The target is a YdeI/OmpD-associated family protein from an unclassified Zunongwangia, possibly a single domain of it.

Target sequence: MLKYVAEATANQKLGAIVKPEISKQLILPPELKDLFKKDEELKKDFAKLPDCKQREYGEYIIEAKKESTKQRRLEKIIPLIKKGVGLNDHYRKT

Starting antibody Fv, numbered sequentially along each chain: VH: EVQLVESGGGLVKPGGSLKLSCAASGFTFSSYGMSWVRQTPEKRLEWVAMITKDGKYTYYPDSVKGRFTISRDNAKNTLYLQMSSLRSEDTAMYYCARVNETGSFDYWGQGTLVTVSA VL: DIQMTQSPASQSASLGESVTITCLASQTILPFVAWYQQKPGKSPQLLIYAADMLADGVPSRFSGSGSGTKFSFKISSLQAEDFVSYYCQQTYDDTLTFGGGTKLEIK

In silico complex, binder last:
Amino acid sequence: MLKYVAEATANQKLGAIVKPEISKQLILPPELKDLFKKDEELKKDFAKLPDCKQREYGEYIIEAKKESTKQRRLEKIIPLIKKGVGLNDHYRKT
Amino acid sequence: EVQLVESGGGLVKPGGSLKLSCAASGFTFSSYGMSWVRQTPEKRLEWVAMITKDGKYTYYPDSVKGRFTISRDNAKNTLYLQMSSLRSEDTAMYYCARVNETGSFDYWGQGTLVTVSA
Amino acid sequence: DIQMTQSPASQSASLGESVTITCLASQTILPFVAWYQQKPGKSPQLLIYAADMLADGVPSRFSGSGSGTKFSFKISSLQAEDFVSYYCQQTYDDTLTFGGGTKLEIK
């Protein structure tokens, strides 16, 4: 399985790149990193979340195009992170 | 203990202007975003404007953008709505609301009535 | 704008019953839904935020659920004061849209 990464140059780039989970990194937007510099307890709460939930928060911030939208979204996620939940959690139903 | 008291409503002709005020007490005003919400005679709720706690960002629906201006004076604990180019569809009860940490409106005033009629 | 389709517009029920009101969003809004109660002649009051979080002082007979596009608001063991109007609101976007409302009437 280690050979799959090395052989990418021989393959067509279509379709094979779509495979989920293989080398997907958590990408934290700079605005979220800046928030964590100001609030260490929030950073700790975020770090306790599973990677999939951390990714949900990062994607929500990245999706915003306007700075005003990014700032509003940053404020709204703080209490959810503190509760240890993700953005799609249905812990009452699962 | 949180109180929001709106004033400045009244009767105005189409094309006219009106400025609403909301006096806040019982909380640290500068720590919260604020919003205006209106309720039409048909009882529909329509969000009208929102402003961040420091006044840096304002938000409007397309229906009022360019005609309404939300502002705040944190030294006076007062929220404002400047309305211009008023239309009959702007007739409503106008509420002042406090924005909670998740973007919902956790406290509302009693409202001030704006009637736009020829 | 994100449309919030609230149903039903009107519902009858008896004391002690449970009712469920739904809102359907025109796109995903994650958990960013609020639910408000409005008594006649009064301003709205927040009951639920972030889909399922009870606002301070709200009785536990009120609950919310859902994520994505479909959201439910439930009142268990209806009391006389609950027969009033209810509204959902999306708080996901910069343009905050309310549902059309539900009037709950006693049978």

Every structure and every effect on binding described here is a computer prediction, not a measurement.

## Trial 1: VH E101Q and VL M53F

What do VH E101Q in CDR-H3 and VL M53F in CDR-L2 do together? The modelled interaction gets stronger, and this design becomes the template. VH Q101 rests against target P79, as the glutamate did, but carries no charge. VL F53 keeps methionine's contacts with target L80 and K83, while framework residue VL S67 gains one with target N88. A rigid ring may suit the nonpolar parts of L80 and K83, though either mutation could explain the gain.

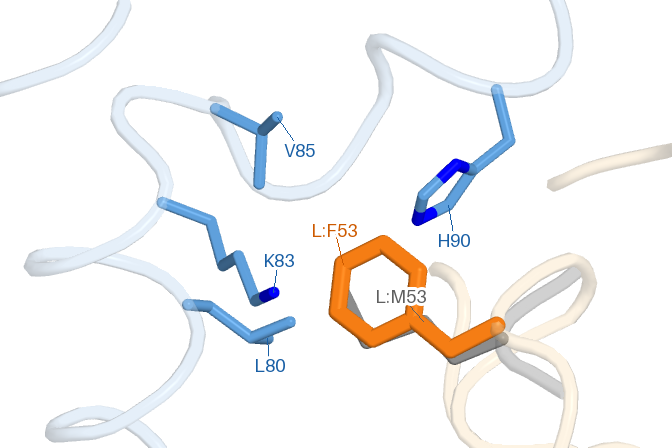
VL M53F near target L80, K83 and V85, with the old side chain gray, the new one orange and target residues blue. The close-ups each come from a single predicted structure, whose polar contacts are dashed; the description keeps to bonds found in a majority of the models.

## Trial 2: VL P31I

How does VL P31I, in CDR-L1, fare? It is predicted to bind more tightly and is carried forward. The proline touched target L87 and H90. Isoleucine touches L87 and L80 and forms a backbone-to-backbone hydrogen bond with L87, while VL F53 shifts from target L80 to V85. Unlike proline, isoleucine has a backbone NH to donate, so the gain probably combines that bond with a hydrophobic fit between the leucines.

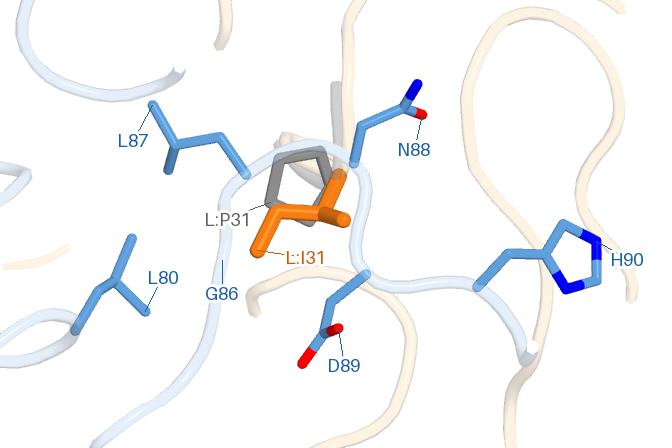
VL P31I beside target L80, L87 and N88.

## Trial 3: VL Y92H

What happens with VL Y92H in CDR-L3? Predicted binding is essentially unchanged, so the template stays. Histidine keeps tyrosine's contact with target Y60 and its backbone hydrogen bond to K76, but loses the hydrogen bonds to E63 and Y60. The backbones of VL H92 and T91 gain bonds to target R72, which may offset the losses.

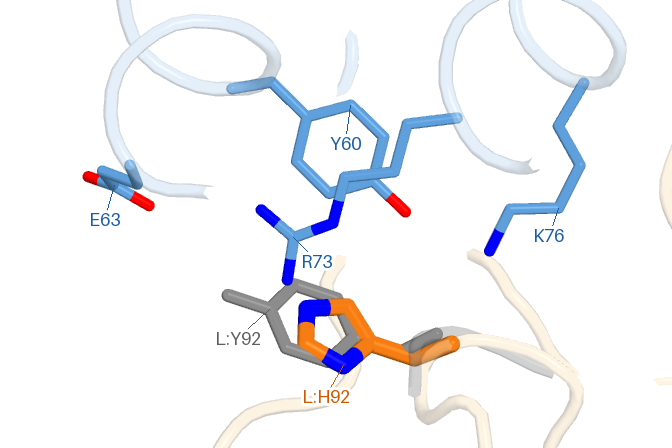
VL Y92H with target Y60, E63, R73 and K76.

## Trial 4: VL I31F and F32Y

What comes of pairing VL I31F and F32Y in CDR-L1? The design underperforms in silico by a wide margin and is dropped. In the template, VL I31 touches target L80 and L87, and VL F32 sits among those leucines, Y60 and K76. The mutant cannot be placed reliably, so its contacts are unknown. Extra bulk at 31 or a hydroxyl at 32 could disturb this largely nonpolar patch.

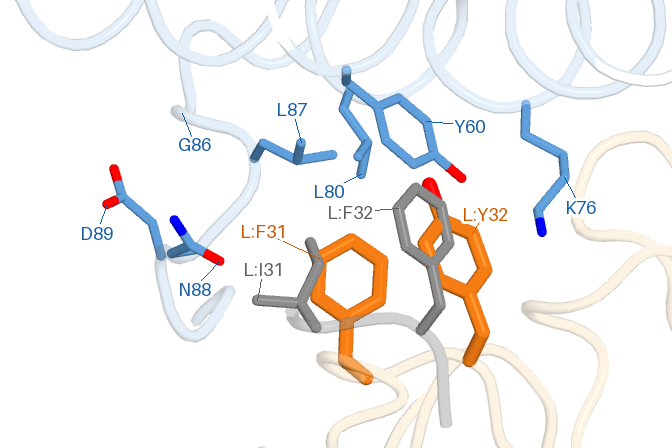
VL I31F and F32Y near target Y60, K76, L80 and L87.

## Trial 5: VL L30I and D94V

And VL L30I in CDR-L1 with VL D94V in CDR-L3? The modelled interaction gets much weaker, and neither is kept. VL L30 lay against target Y60 and L87, and VL D94 hydrogen-bonded to target T69. No dependable binding geometry emerges for the mutant. Valine's side chain cannot make that bond, and isoleucine branches closer to the backbone than leucine, so either change might be responsible.

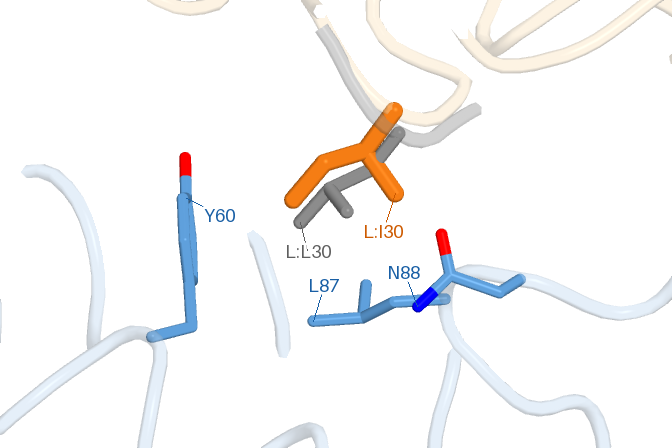
VL L30I beside target Y60, L87 and N88.

## Trial 6: VH N100T, VH T102V and VL T91V

What follows from VH N100T and T102V in CDR-H3, plus VL T91V in CDR-L3? The trio is predicted to improve binding and becomes the template. VH V102 keeps threonine's contact with target P79 and adds L80, plausibly because a methyl group suits these nonpolar helix residues better than a hydroxyl. VL V91 preserves the backbone hydrogen bond to target K76, and neither residue at VH 100 makes steady contact. VH Q101 gains a hydrogen bond to the backbone of target E75. No single mutation can be credited.

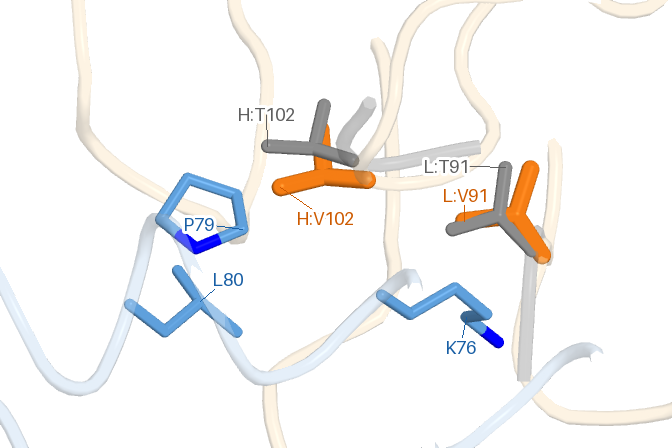
VH T102V and VL T91V with target K76, P79 and L80.

## Trial 7: VL D52S

How does VL D52S in CDR-L2 compare? It performs about the same in silico and is not adopted. Aspartate formed a salt bridge with target R92, whereas serine has no lasting target contact. The bridge apparently contributes little, perhaps because water competes for both charges.

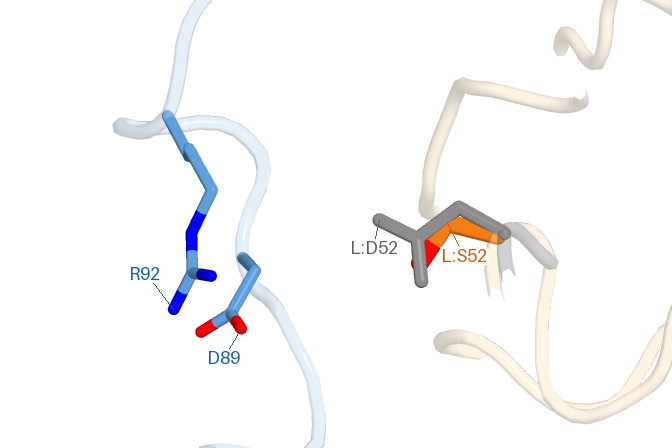
VL D52S near target D89 and R92.

## Trial 8: VL T95V

Does VL T95V in CDR-L3 matter? The modelled interaction holds level, and the template stands. Neither residue consistently touches the target, so replacing a hydroxyl with a methyl probably offers it nothing.

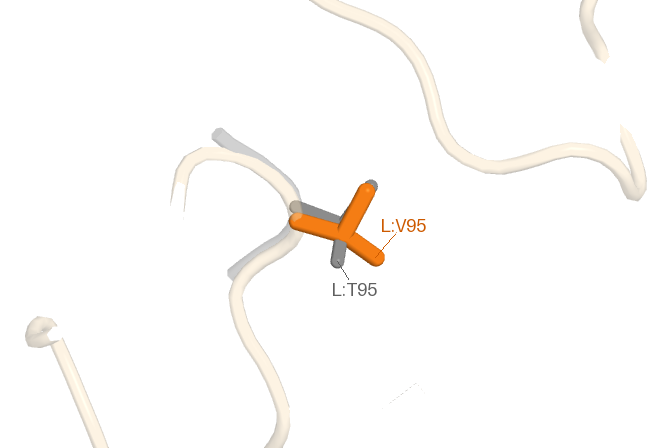
VL T95V, with no target residue close enough to draw.

## Trial 9: VH T52N and VL T95V

What if VH T52N in CDR-H2 joins VL T95V? Predicted binding again shows no real change, and both are left out. Neither position engages the target steadily before or after, so asparagine's amide finds no lasting partner there.

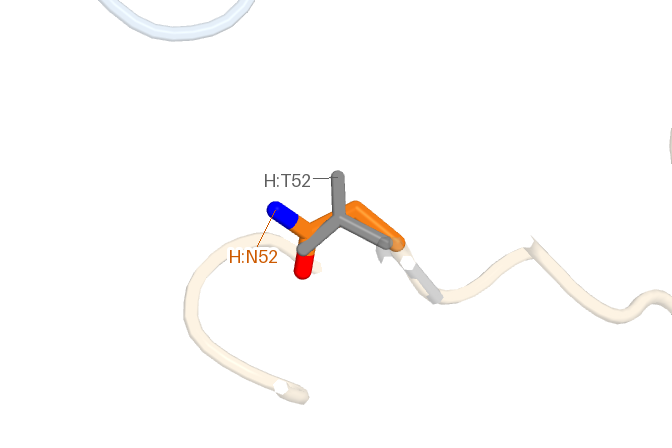
VH T52N, with no target residue near enough to show.

## Trial 10: VL V33L

What does VL V33L do in CDR-L1? It matches the template in silico and is set aside. Although it neighbors VL F32, neither valine nor the larger leucine makes stable contact with the target.

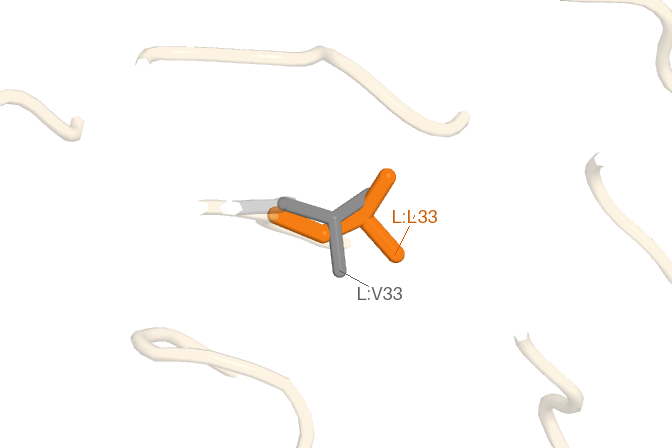
VL V33L, with no target residue in drawing range.

## Trial 11: VL L30P and F53W

How do VL L30P in CDR-L1 and VL F53W in CDR-L2 fare together? They are predicted to impair binding severely and are discarded. Proline retains leucine's contact with target L87 but loses Y60. Tryptophan touches target L80 and K83, where phenylalanine touched K83 and V85. VL S67 also loses its hydrogen bond and contact with target N88. Proline's shorter reach and constrained backbone, or tryptophan's bulk, may unsettle the fit along the target loop.

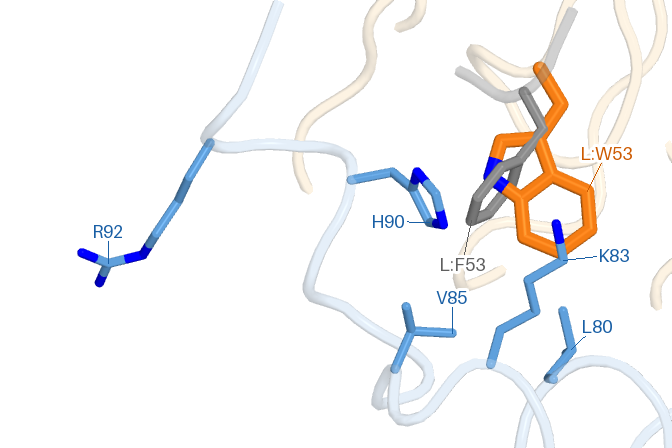
VL F53W with target L80, K83 and V85.

## Trial 12: VH T52N and VL V33L

What about combining VH T52N with VL V33L? The modelled interaction is about as strong as before, so the template is retained. Both positions still lack steady target contacts, which likely explains the indifference.

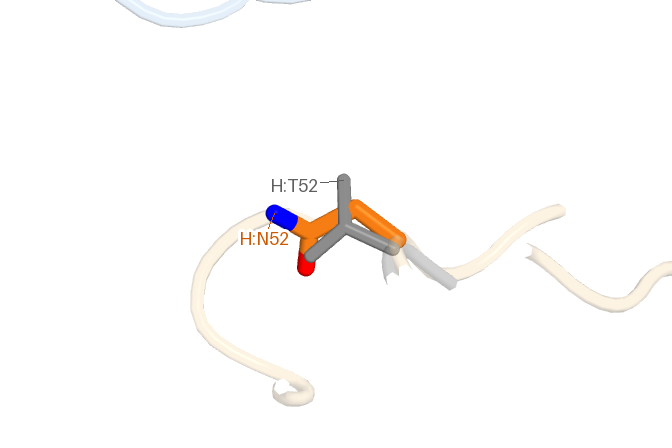
VH T52N, with no target residue close enough to appear.

## Trial 13: VH Y57N and Y59F

What is the effect of VH Y57N and Y59F in CDR-H2? Predicted binding stays about level, and neither is carried forward. The smaller VH N57 keeps contact with target S68 but loses Q71. VH F59, lacking tyrosine's hydroxyl, loses the hydrogen bond to the backbone of target S68, yet still touches that residue and adds R72. VH Q101 also gains contact with target E75. These exchanges may cancel out.

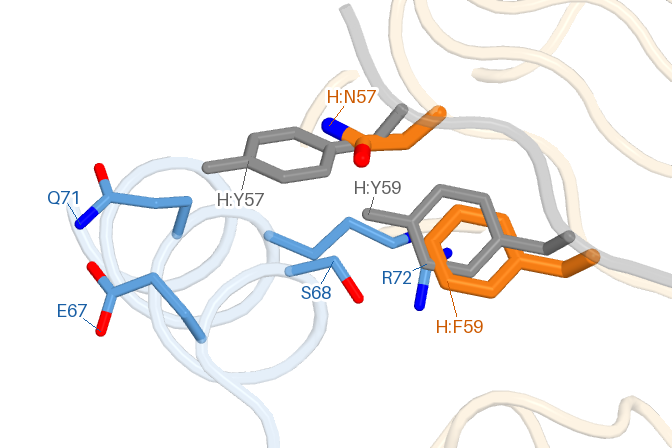
VH Y57N and Y59F beside target S68, Q71 and R72.

## Trial 14: VH T52N

What does VH T52N do alone? It makes no appreciable difference in silico and is not kept. As in both pairings, neither threonine nor asparagine holds a contact with the target.

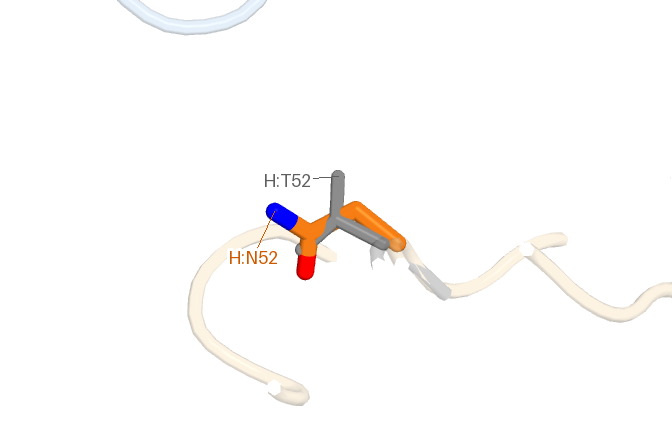
VH T52N, with no target residue nearby to display.

## Trial 15: VL F32L and Y92E

What results from VL F32L in CDR-L1 with VL Y92E in CDR-L3? This design is predicted to bind far more weakly, so the template remains. Leucine only grazes target Y60, K76 and L80, and loses phenylalanine's contact with L87. Glutamate gives up tyrosine's interactions with target Y60 and E63, keeps the backbone bond to K76 and forms a salt bridge with R73. The backbones of VL E92 and V91 gain bonds to target R72, while VL S67 loses contact with N88. The new polar links seem unable to make up for removing both rings beside Y60, though the two mutations' effects cannot be separated.

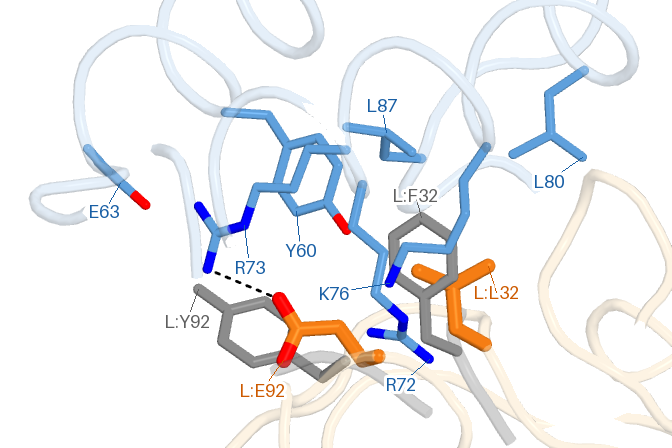
VL F32L and Y92E among target Y60, E63, R73, K76, L80 and L87.

## What the predictions favor

The best design comes from trial 6 and is predicted to bind far more tightly than the start, with a confidently modelled interface. It carries VH N100T, E101Q and T102V, and VL P31I, M53F and T91V.

Final sequence: VH: EVQLVESGGGLVKPGGSLKLSCAASGFTFSSYGMSWVRQTPEKRLEWVAMITKDGKYTYYPDSVKGRFTISRDNAKNTLYLQMSSLRSEDTAMYYCARVTQVGSFDYWGQGTLVTVSA VL: DIQMTQSPASQSASLGESVTITCLASQTILIFVAWYQQKPGKSPQLLIYAADFLADGVPSRFSGSGSGTKFSFKISSLQAEDFVSYYCQQVYDDTLTFGGGTKLEIK

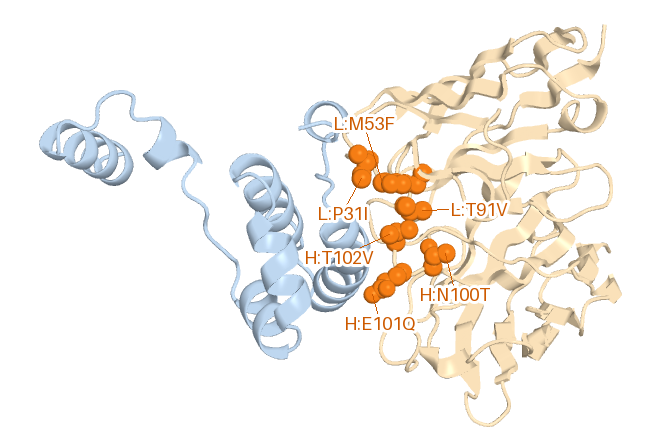
The whole final complex, with the target pale blue, the binder pale orange and side chains that differ from the start as orange spheres.

The predictions favor close nonpolar coverage of target Y60, P79, L80, V85 and L87. The clearest evidence is for isoleucine at VL 31, which touches both leucines and bonds to the L87 backbone. Around it, the best design uses leucine at VL 30, phenylalanine at VL 32 and 53, and valine at VH 102. A ring at VL 92, tyrosine or histidine, covers target Y60.

Hydrogen bonds complete the modelled interface: VH Q101 to target E75, VL D94 to T69, VL S67 to N88 and D89, and the CDR-L3 backbone to K76. The salt bridge from VL D52 appears dispensable, the VH tyrosines at 57 and 59 can be replaced together, and the substitutions tried at VH 52, VL 33 and VL 95 offer no predicted gain.

Above all, the predictions argue against reshaping VL 30 and 32. Every design altering either fares much worse, although each also carries a second mutation, so VL I31F, F53W, Y92E and D94V deserve caution too.